# A nanobody against ketosteroid isomerase

Target, ketosteroid isomerase from Oscillatoriophycideae: MSPTEIEQLLIQYYHQVATLNPENWLQTFAEDALVYDPVGKPPLNVQQDAHKFFEILSKFYDKLDVTPEKIFVAGHAAAVNWKMNVVTKNGRTAEAEGIAIIEFNEAGKIQKLQSYWDEAAMKAKLMG

Starting nanobody, numbered sequentially rather than by an antibody scheme: QVQLVESGGGSVQAGGSLRLSCAASGSDDLIFEMGWYRQAPGKQRELVAAIDYFGVTDYADFVKGRFTISRDNAKNTVYLQMNSLKPEDTAVYYCKASGISPGPSGGYKPYWGQGTQVTVSS

Predicted complex (target, then binder):
Amino acid sequence: MSPTEIEQLLIQYYHQVATLNPENWLQTFAEDALVYDPVGKPPLNVQQDAHKFFEILSKFYDKLDVTPEKIFVAGHAAAVNWKMNVVTKNGRTAEAEGIAIIEFNEAGKIQKLQSYWDEAAMKAKLMG
Amino acid sequence: QVQLVESGGGSVQAGGSLRLSCAASGSDDLIFEMGWYRQAPGKQRELVAAIDYFGVTDYADFVKGRFTISRDNAKNTVYLQMNSLKPEDTAVYYCKASGISPGPSGGYKPYWGQGTQVTVSS
């Protein structure tokens, strides 16, 4: 994939999260992709759990805004600075920012995603 | 790692009551939904009742009016008050908790208890 194709894929990736679209979101991943969000926790099984995850997000959030602020492509990988702004159904708000390191396979699918961010801080704002 | 500890099962005569409880411990996950499923011998596991973090409930049709689910968010504990029990309610009752990561690639992690036997005799 060209750097431009990788950038377009990643713009669409975060758009599919923001619009709660598990089918198109899943198409970006290899079947055996390893997803760490955040890094430090066991990997997620996105192939098994995506529909349920997005269903729960739709019940939890009134607003979900996720944007890739900057995308840097190098070789078969990219680094993304993402920002997220949410409002829960009971009116709580939270902001989060992180860095995702994303590795692609030769078929142009995400093979590994590692997201670095302070999940605990966000959860505290949402549950408080 | 979330661990679910169930209690309150046992044997009761038809028309009796039982109260199940389930506490989620060891959690650094956001536990959005908790609930109860049951499985009788030779049958598939089926939803009994669920309640989310905001108090929204979902009851199976067969439960209507007999069981009440409630939740204490501070304790991450769910309760099922079972009244007017029938022999057909005999099953293993499983607690389920749905953990989520709120991140943009986030995840869903279902946690299950080991089950507690409910036996309703005629």

Every structure and outcome here is a computer prediction, with nothing measured in a laboratory.

## Aromatic contacts across the loops

Q: Binder Asp29, salt-bridged to target Lys41, goes to Leu. Binder Tyr108, lying against target Asp49, Lys52, Phe53 and Ile56, goes to Thr. A colleague expects weaker binding. Does the prediction agree?

A: Yes, predicted binding is far weaker, and the model cannot place the binder reliably. Losing the charge, the ring or both could be responsible.

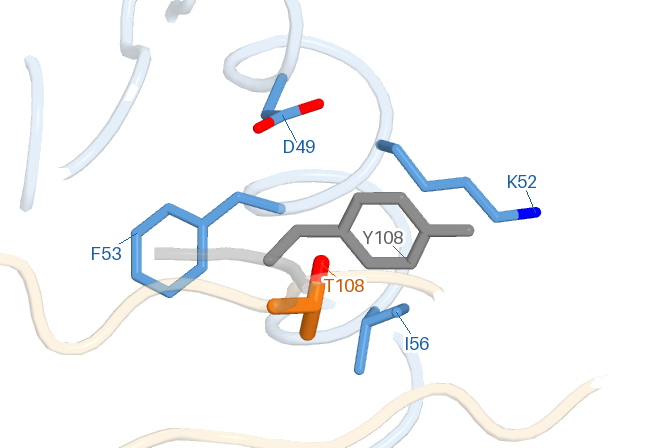
Tyr108 to Thr, overlaid on the earlier pose near target Lys52, Phe53 and Ile56, with old side chains gray, new ones orange and target residues blue. Only one of the repeated predictions is pictured each time, with dashes for its possible hydrogen bonds; the text goes by what most predictions agree on, which may be fewer bonds.

Q: Binder Gly103, grazing target Asp37 and Trp117, goes to Leu, and binder Tyr108 to Trp. Is predicted binding stronger or weaker than for the incumbent, the best design so far?

A: Much weaker. Leu103 meets target Trp117 and Trp108 keeps target Phe53 and Ile56, but the pose shifts, and binder Pro104 leaves target Tyr14, Trp82 and Met84. The added bulk may crowd CDR3.

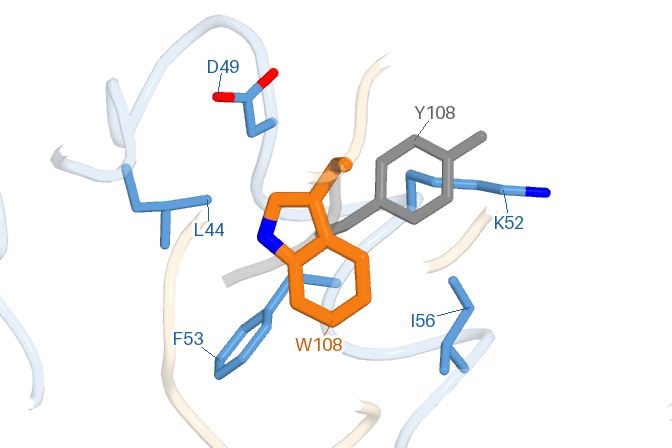
Tyr108 to Trp beside target Asp49, Lys52, Phe53 and Ile56.

Q: Binder Phe32, resting on target Ile56, Lys59 and Phe60, goes to Ser. Binder Gly106, whose backbone hydrogen-bonds to target Asp37, goes to Gln. Is this a predicted improvement?

A: No, it is a large step backward, with no dependable pose. Serine offers little hydrophobic surface, and glutamine may strain the loop; either could explain it.

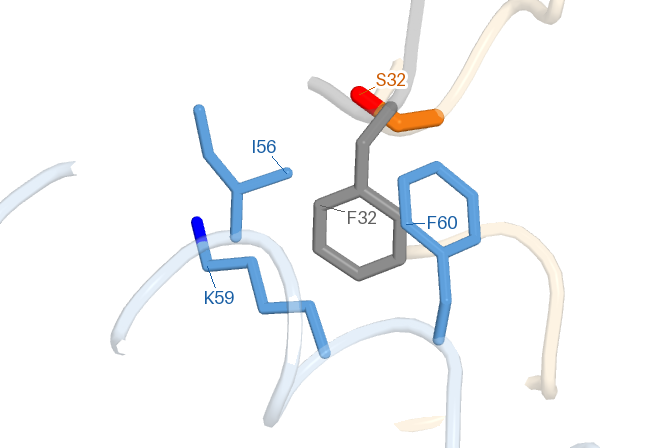
Phe32 to Ser with target Ile56, Lys59 and Phe60.

Q: Binder Phe54, against target Phe60, Lys89 and Asn90, goes to Pro. Would you agree with a colleague who expects poorer binding?

A: Yes, predicted binding falls. Pro54 makes no lasting contact, probably because it lacks reach or distorts CDR2.

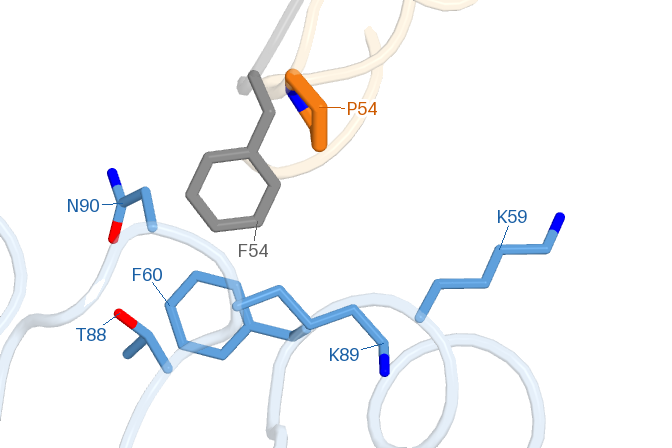
Phe54 to Pro near target Phe60, Lys89 and Asn90.

## CDR3 and its surroundings

Q: Binder Pro102, against target Glu119, Met122 and Lys123, goes to Leu. Pick the word for its predicted binding: stronger or weaker?

A: Stronger, so this design becomes the incumbent. Leu102 keeps those contacts and adds a backbone hydrogen bond to target Glu119. Unlike proline, leucine has a backbone NH to donate, which probably helps.

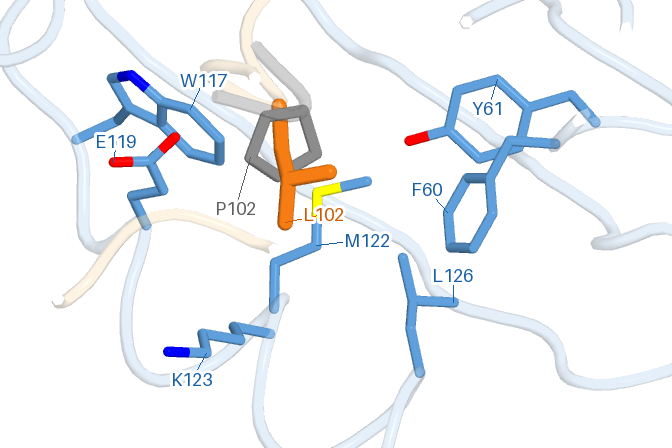
Pro102 to Leu beside target Glu119, Met122 and Lys123.

Q: Binder Ser101, only brushing the target, goes to Arg, and the new Leu102 to Phe. Binder Pro104, against target Tyr14, Val66, Trp82 and Met84, goes to Gly, and binder Tyr108 to Asp. Does predicted binding improve?

A: No, it declines. Arg101 hydrogen-bonds to the target backbone at Asp37 and Pro42, and Phe102 reaches target Phe60 and Leu126. However, Gly104 and Asp108 hardly contact anything, and their lost packing may outweigh the gains.

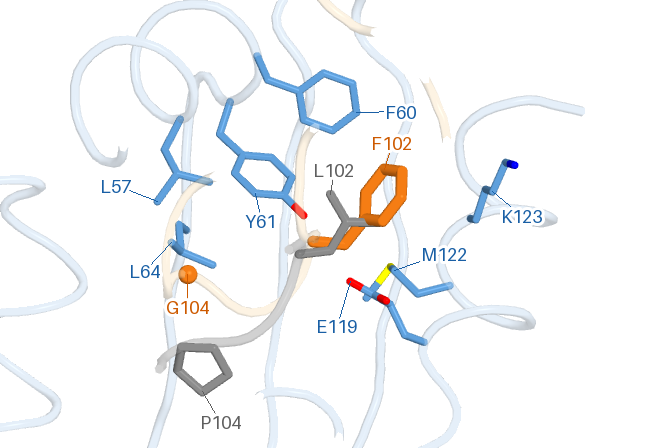
Leu102 to Phe and Pro104 to Gly, with target Phe60, Leu64 and Glu119.

Q: Binder Ser98, with no regular contact, goes to Ile. Binder Ile100, against target Phe53 and Ile56, goes to Met. A colleague expects a loss. Is that the prediction?

A: No, predicted binding strengthens, and both substitutions are carried forward. Ile98 only skims target Ile56, while Met100 lies across target Ile56 and Phe60. Flexible methionine may suit this hydrophobic patch, though neither substitution is tried alone.

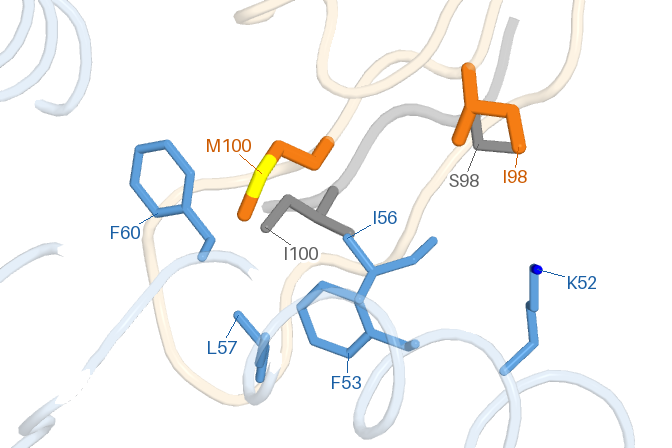
Ile100 to Met and Ser98 to Ile near target Phe53, Ile56 and Phe60.

Q: Binder Gly107, lightly touching target Leu44 and Phe53, goes to Phe. Is predicted binding stronger or weaker?

A: Weaker. Phe107 gains packing against target Lys41 and Leu44, but binder Ser105 loses target Trp25, and binder Phe54 loses target Thr88. The loop may need glycine's flexibility here.

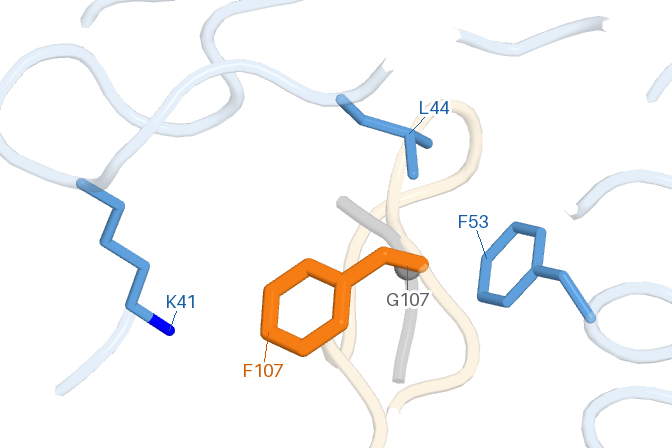
Gly107 to Phe beside target Lys41, Leu44 and Phe53.

## The CDR2 edge and the CDR3 flank

Q: Binder Phe54, against target Phe60, Thr88, Lys89 and Asn90, goes to Leu. Binder Tyr108, still on target Asp49, Lys52, Phe53 and Ile56, goes to Arg. Is this a predicted improvement?

A: No, it is a step backward. Leu54 retains target Phe60 and Asn90. Arg108 abandons the tyrosine's site and forms a salt bridge with target Glu119, close to the positive charge of target Lys41.

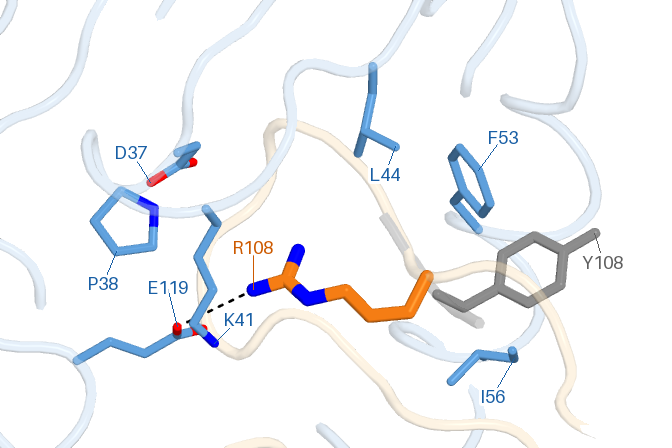
Tyr108 to Arg with target Lys41, Phe53, Ile56 and Glu119.

Q: Binder Phe54 goes to Leu alone, at that same site. Does the prediction support a colleague who expects poorer binding?

A: No, predicted binding is comparable, and the incumbent stays. Leu54 still covers target Phe60, Lys89 and Asn90, so an aromatic ring seems optional. This points to Arg108 as the cause of the previous loss.

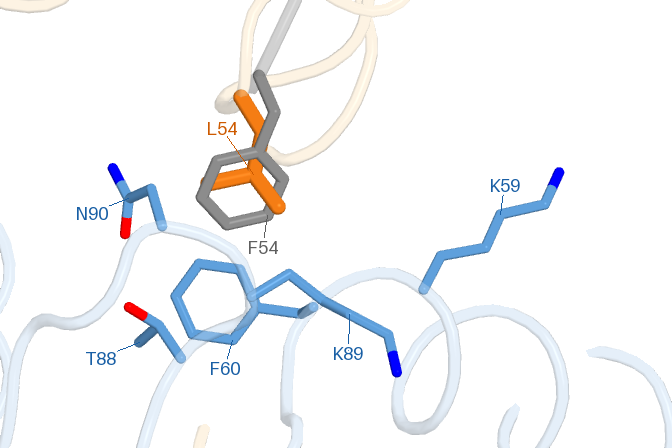
Phe54 to Leu near target Phe60, Lys89 and Asn90.

## Around target Asp37 and Glu119

Q: Binder Gly99 goes to Thr and Pro110 to Asp; neither holds a steady contact beforehand. Binder Ser101, hydrogen-bonded to target Lys41 and touching Phe53, goes to Arg. Binder Gly103, grazing target Trp117, goes to Ala. Is predicted binding stronger or weaker?

A: Stronger, and the whole set enters the incumbent. Arg101 hydrogen-bonds to the target backbone at Asp37 and Pro42 and lies along target Lys41 and Leu44, despite the lysine's like charge. Ala103 meets target Trp117, Asp110 forms a salt bridge with target Lys52, and Thr99 still makes no steady contact. The credit cannot be divided from this design.

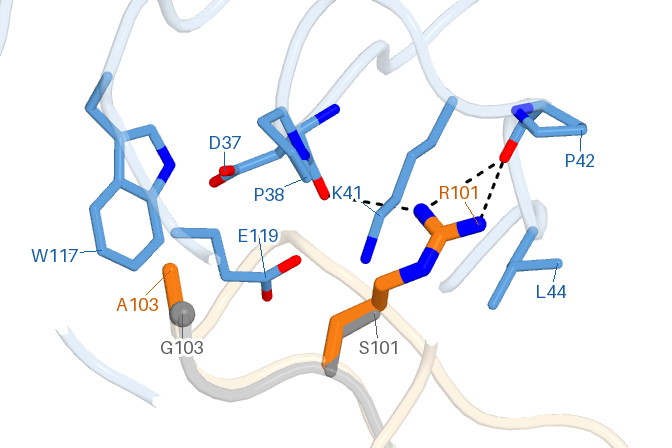
Ser101 to Arg and Gly103 to Ala among target Asp37, Pro42, Leu44 and Trp117.

Q: Binder Pro104, now against target Val17 and Leu64, goes to Gln. Does predicted binding improve?

A: No, it drops. Gln104 touches target Val66 instead, and binder Ala103 loses target Trp117. A flexible polar side chain probably suits this hydrophobic site less well than proline's compact ring.

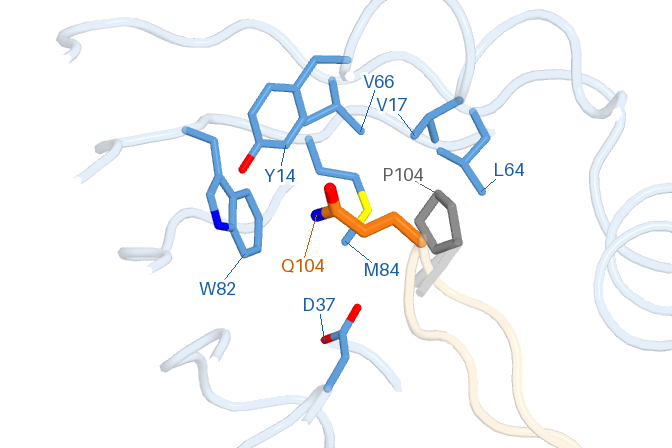
Pro104 to Gln near target Val17, Leu64 and Val66.

Q: Binder Phe32, on target Ile56, Lys59 and Phe60, goes to Leu. Binder Ser105, touching target Trp25 and hydrogen-bonded to Asp37, goes to Ala. A colleague expects weaker binding. Does the model?

A: Yes, it predicts weaker binding. Leu32 keeps the same partners, while Ala105 loses target Trp25 and hydrogen-bonds to target Asp37 only through backbone. The missing hydroxyl may matter, but so may the smaller side chain at binder position 32.

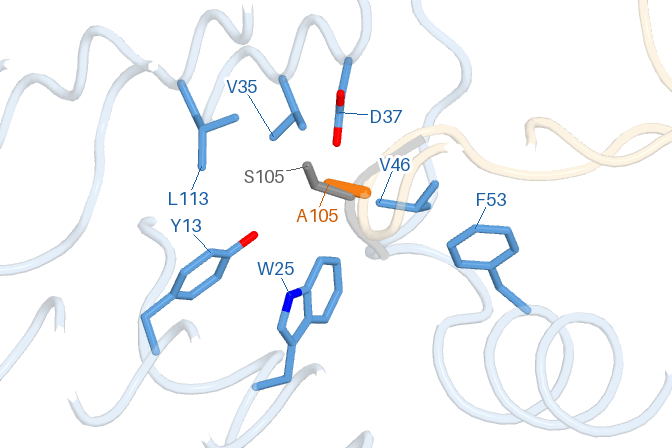
Ser105 to Ala with target Tyr13, Trp25 and Asp37.

Q: Binder Phe32 goes to Glu. Binder Leu102, against target Glu119, Met122 and Lys123, goes to Tyr. Is predicted binding stronger or weaker?

A: Weaker. Glu32 loses target Phe60, while Tyr102 gives up target Met122 and reaches Phe60 and Met127. Putting a charge beside the hydrophobic patch is a plausible cost, though the tyrosine could contribute.

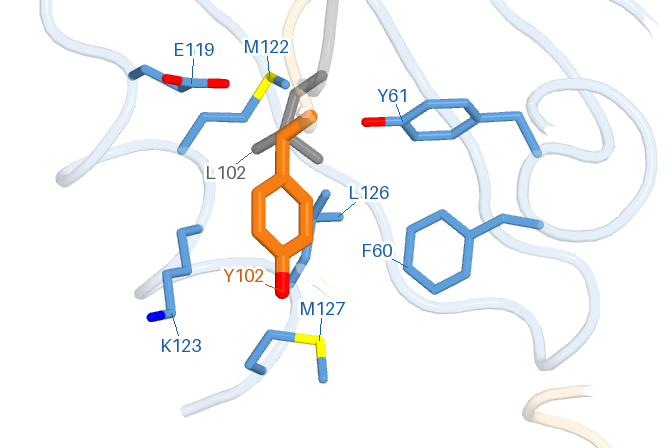
Leu102 to Tyr near target Phe60, Glu119, Met122 and Met127.

Q: Binder Tyr53, against target Phe60 and Met127, goes to Arg. At the sites already described, binder Phe54 goes to Val, Leu102 to Ala and Ser105 to Gly. Is this a predicted improvement?

A: No, it is far worse. Val54 keeps most of its partners, but Arg53 and Gly105 only graze the target. Ala102 retains backbone hydrogen bonds to target Tyr61 and Glu119 yet loses its packing. The losses probably accumulate.

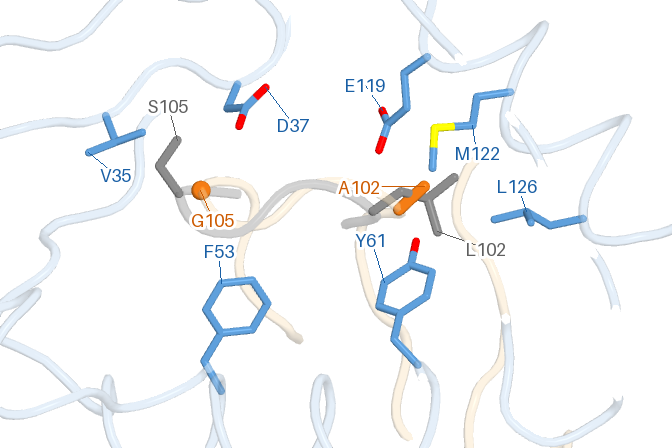
Leu102 to Ala and Ser105 to Gly, with target Asp37, Tyr61, Glu119 and Met122.

Q: Binder Asp28, with a backbone hydrogen bond to target Lys123, goes to Glu. Binder Ala103, on target Trp117, goes to Gln. Binder Ser105, at target Asp37, and Tyr108, now hydrogen-bonded to target Asp49, both go to Arg. Do you share a colleague's expectation of poorer binding?

A: Yes, predicted binding is much poorer, and the model finds no convincing placement. Long side chains may not fit where alanine and serine sit, and the tyrosine's packing is sacrificed too.

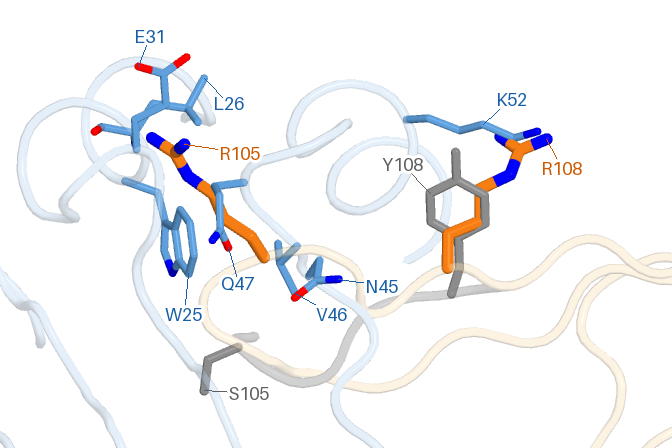
Tyr108 to Arg and Ser105 to Arg, overlaid on the earlier pose near target Trp25, Val46 and Lys52.

Q: Binder Arg101, hydrogen-bonded to the target backbone at Asp37 and Pro42, goes to Pro. Is predicted binding stronger or weaker?

A: Far weaker. Pro101 just skims target Lys41 and Glu119. It cannot supply arginine's hydrogen bonds or long packing surface, and it may also bend the loop unfavorably.

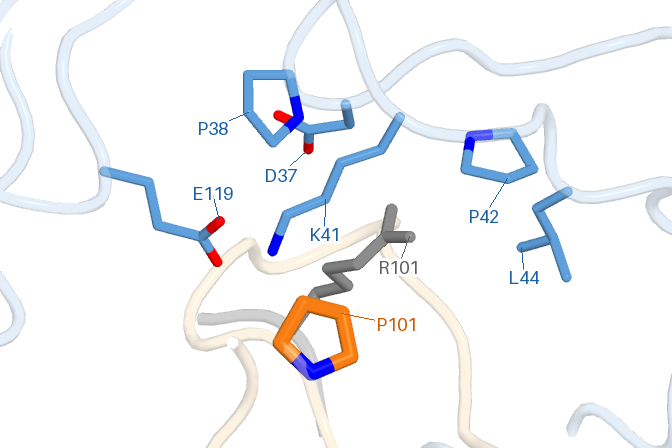
Arg101 to Pro near target Asp37, Lys41, Pro42 and Leu44.

Q: Binder Leu102, against target Glu119, Met122 and Lys123, goes to Phe. Binder Ala103, on target Trp117, goes to Ser. Does predicted binding improve?

A: No, it slips. Phe102 trades target Met122 for Phe60, Leu126 and Met127, and Ser103 adds a hydrogen bond to target Asp37. Some contacts elsewhere disappear, but the changes do not clearly explain the decline.

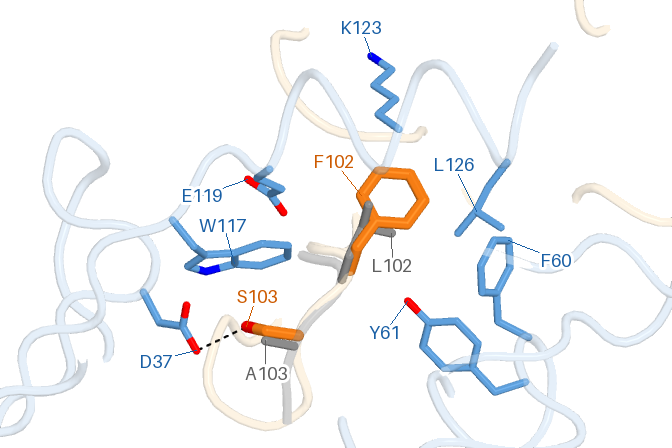
Leu102 to Phe and Ala103 to Ser among target Asp37, Phe60, Trp117 and Leu126.

## The interface as a whole

The best design carries Ser98 to Ile, Gly99 to Thr, Ile100 to Met, Ser101 to Arg, Pro102 to Leu, Gly103 to Ala and Pro110 to Asp, all in CDR3. It is predicted to bind far better than the starting nanobody, in a confidently modelled pose.

Final sequence: QVQLVESGGGSVQAGGSLRLSCAASGSDDLIFEMGWYRQAPGKQRELVAAIDYFGVTDYADFVKGRFTISRDNAKNTVYLQMNSLKPEDTAVYYCKAITMRLAPSGGYKDYWGQGTQVTVSS

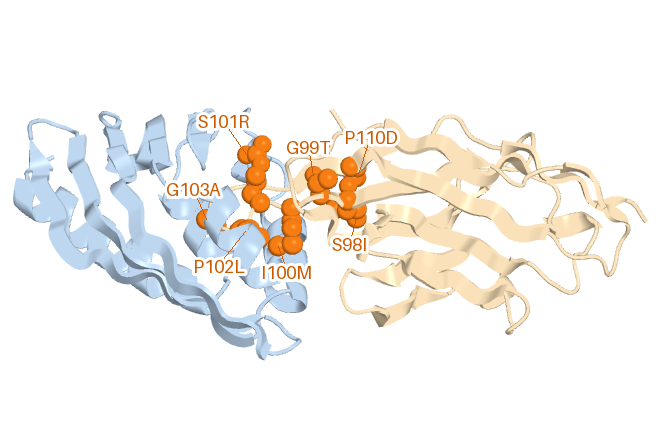
The final complex, with the target pale blue, the binder pale orange and substituted side chains as orange spheres.

The predictions favor hydrophobic cover for target Ile56 and Phe60, supplied by binder Leu30, Phe32, Tyr53, Met100 and either Phe or Leu at position 54. Binder Tyr108 appears important against target Phe53 and Ile56: every design replacing it fares worse, though always with other substitutions.

Along binder CDR3, they favor Arg101 to hydrogen-bond with the target backbone and Leu102 to combine packing with a backbone bond to target Glu119. Compact binder residues follow: Ala103 on target Trp117, Pro104 on target Val17 and Leu64, Ser105 at target Asp37, and Gly107. Binder Asp29 and Asp110 pair with target Lys41 and Lys52, though their individual value is untested.

The predictions argue against proline at binder positions 54, 101 and 102, bulk across 103 to 107, and polar replacements for hydrophobic contacts. Extra contacts alone do not ensure a better predicted binder.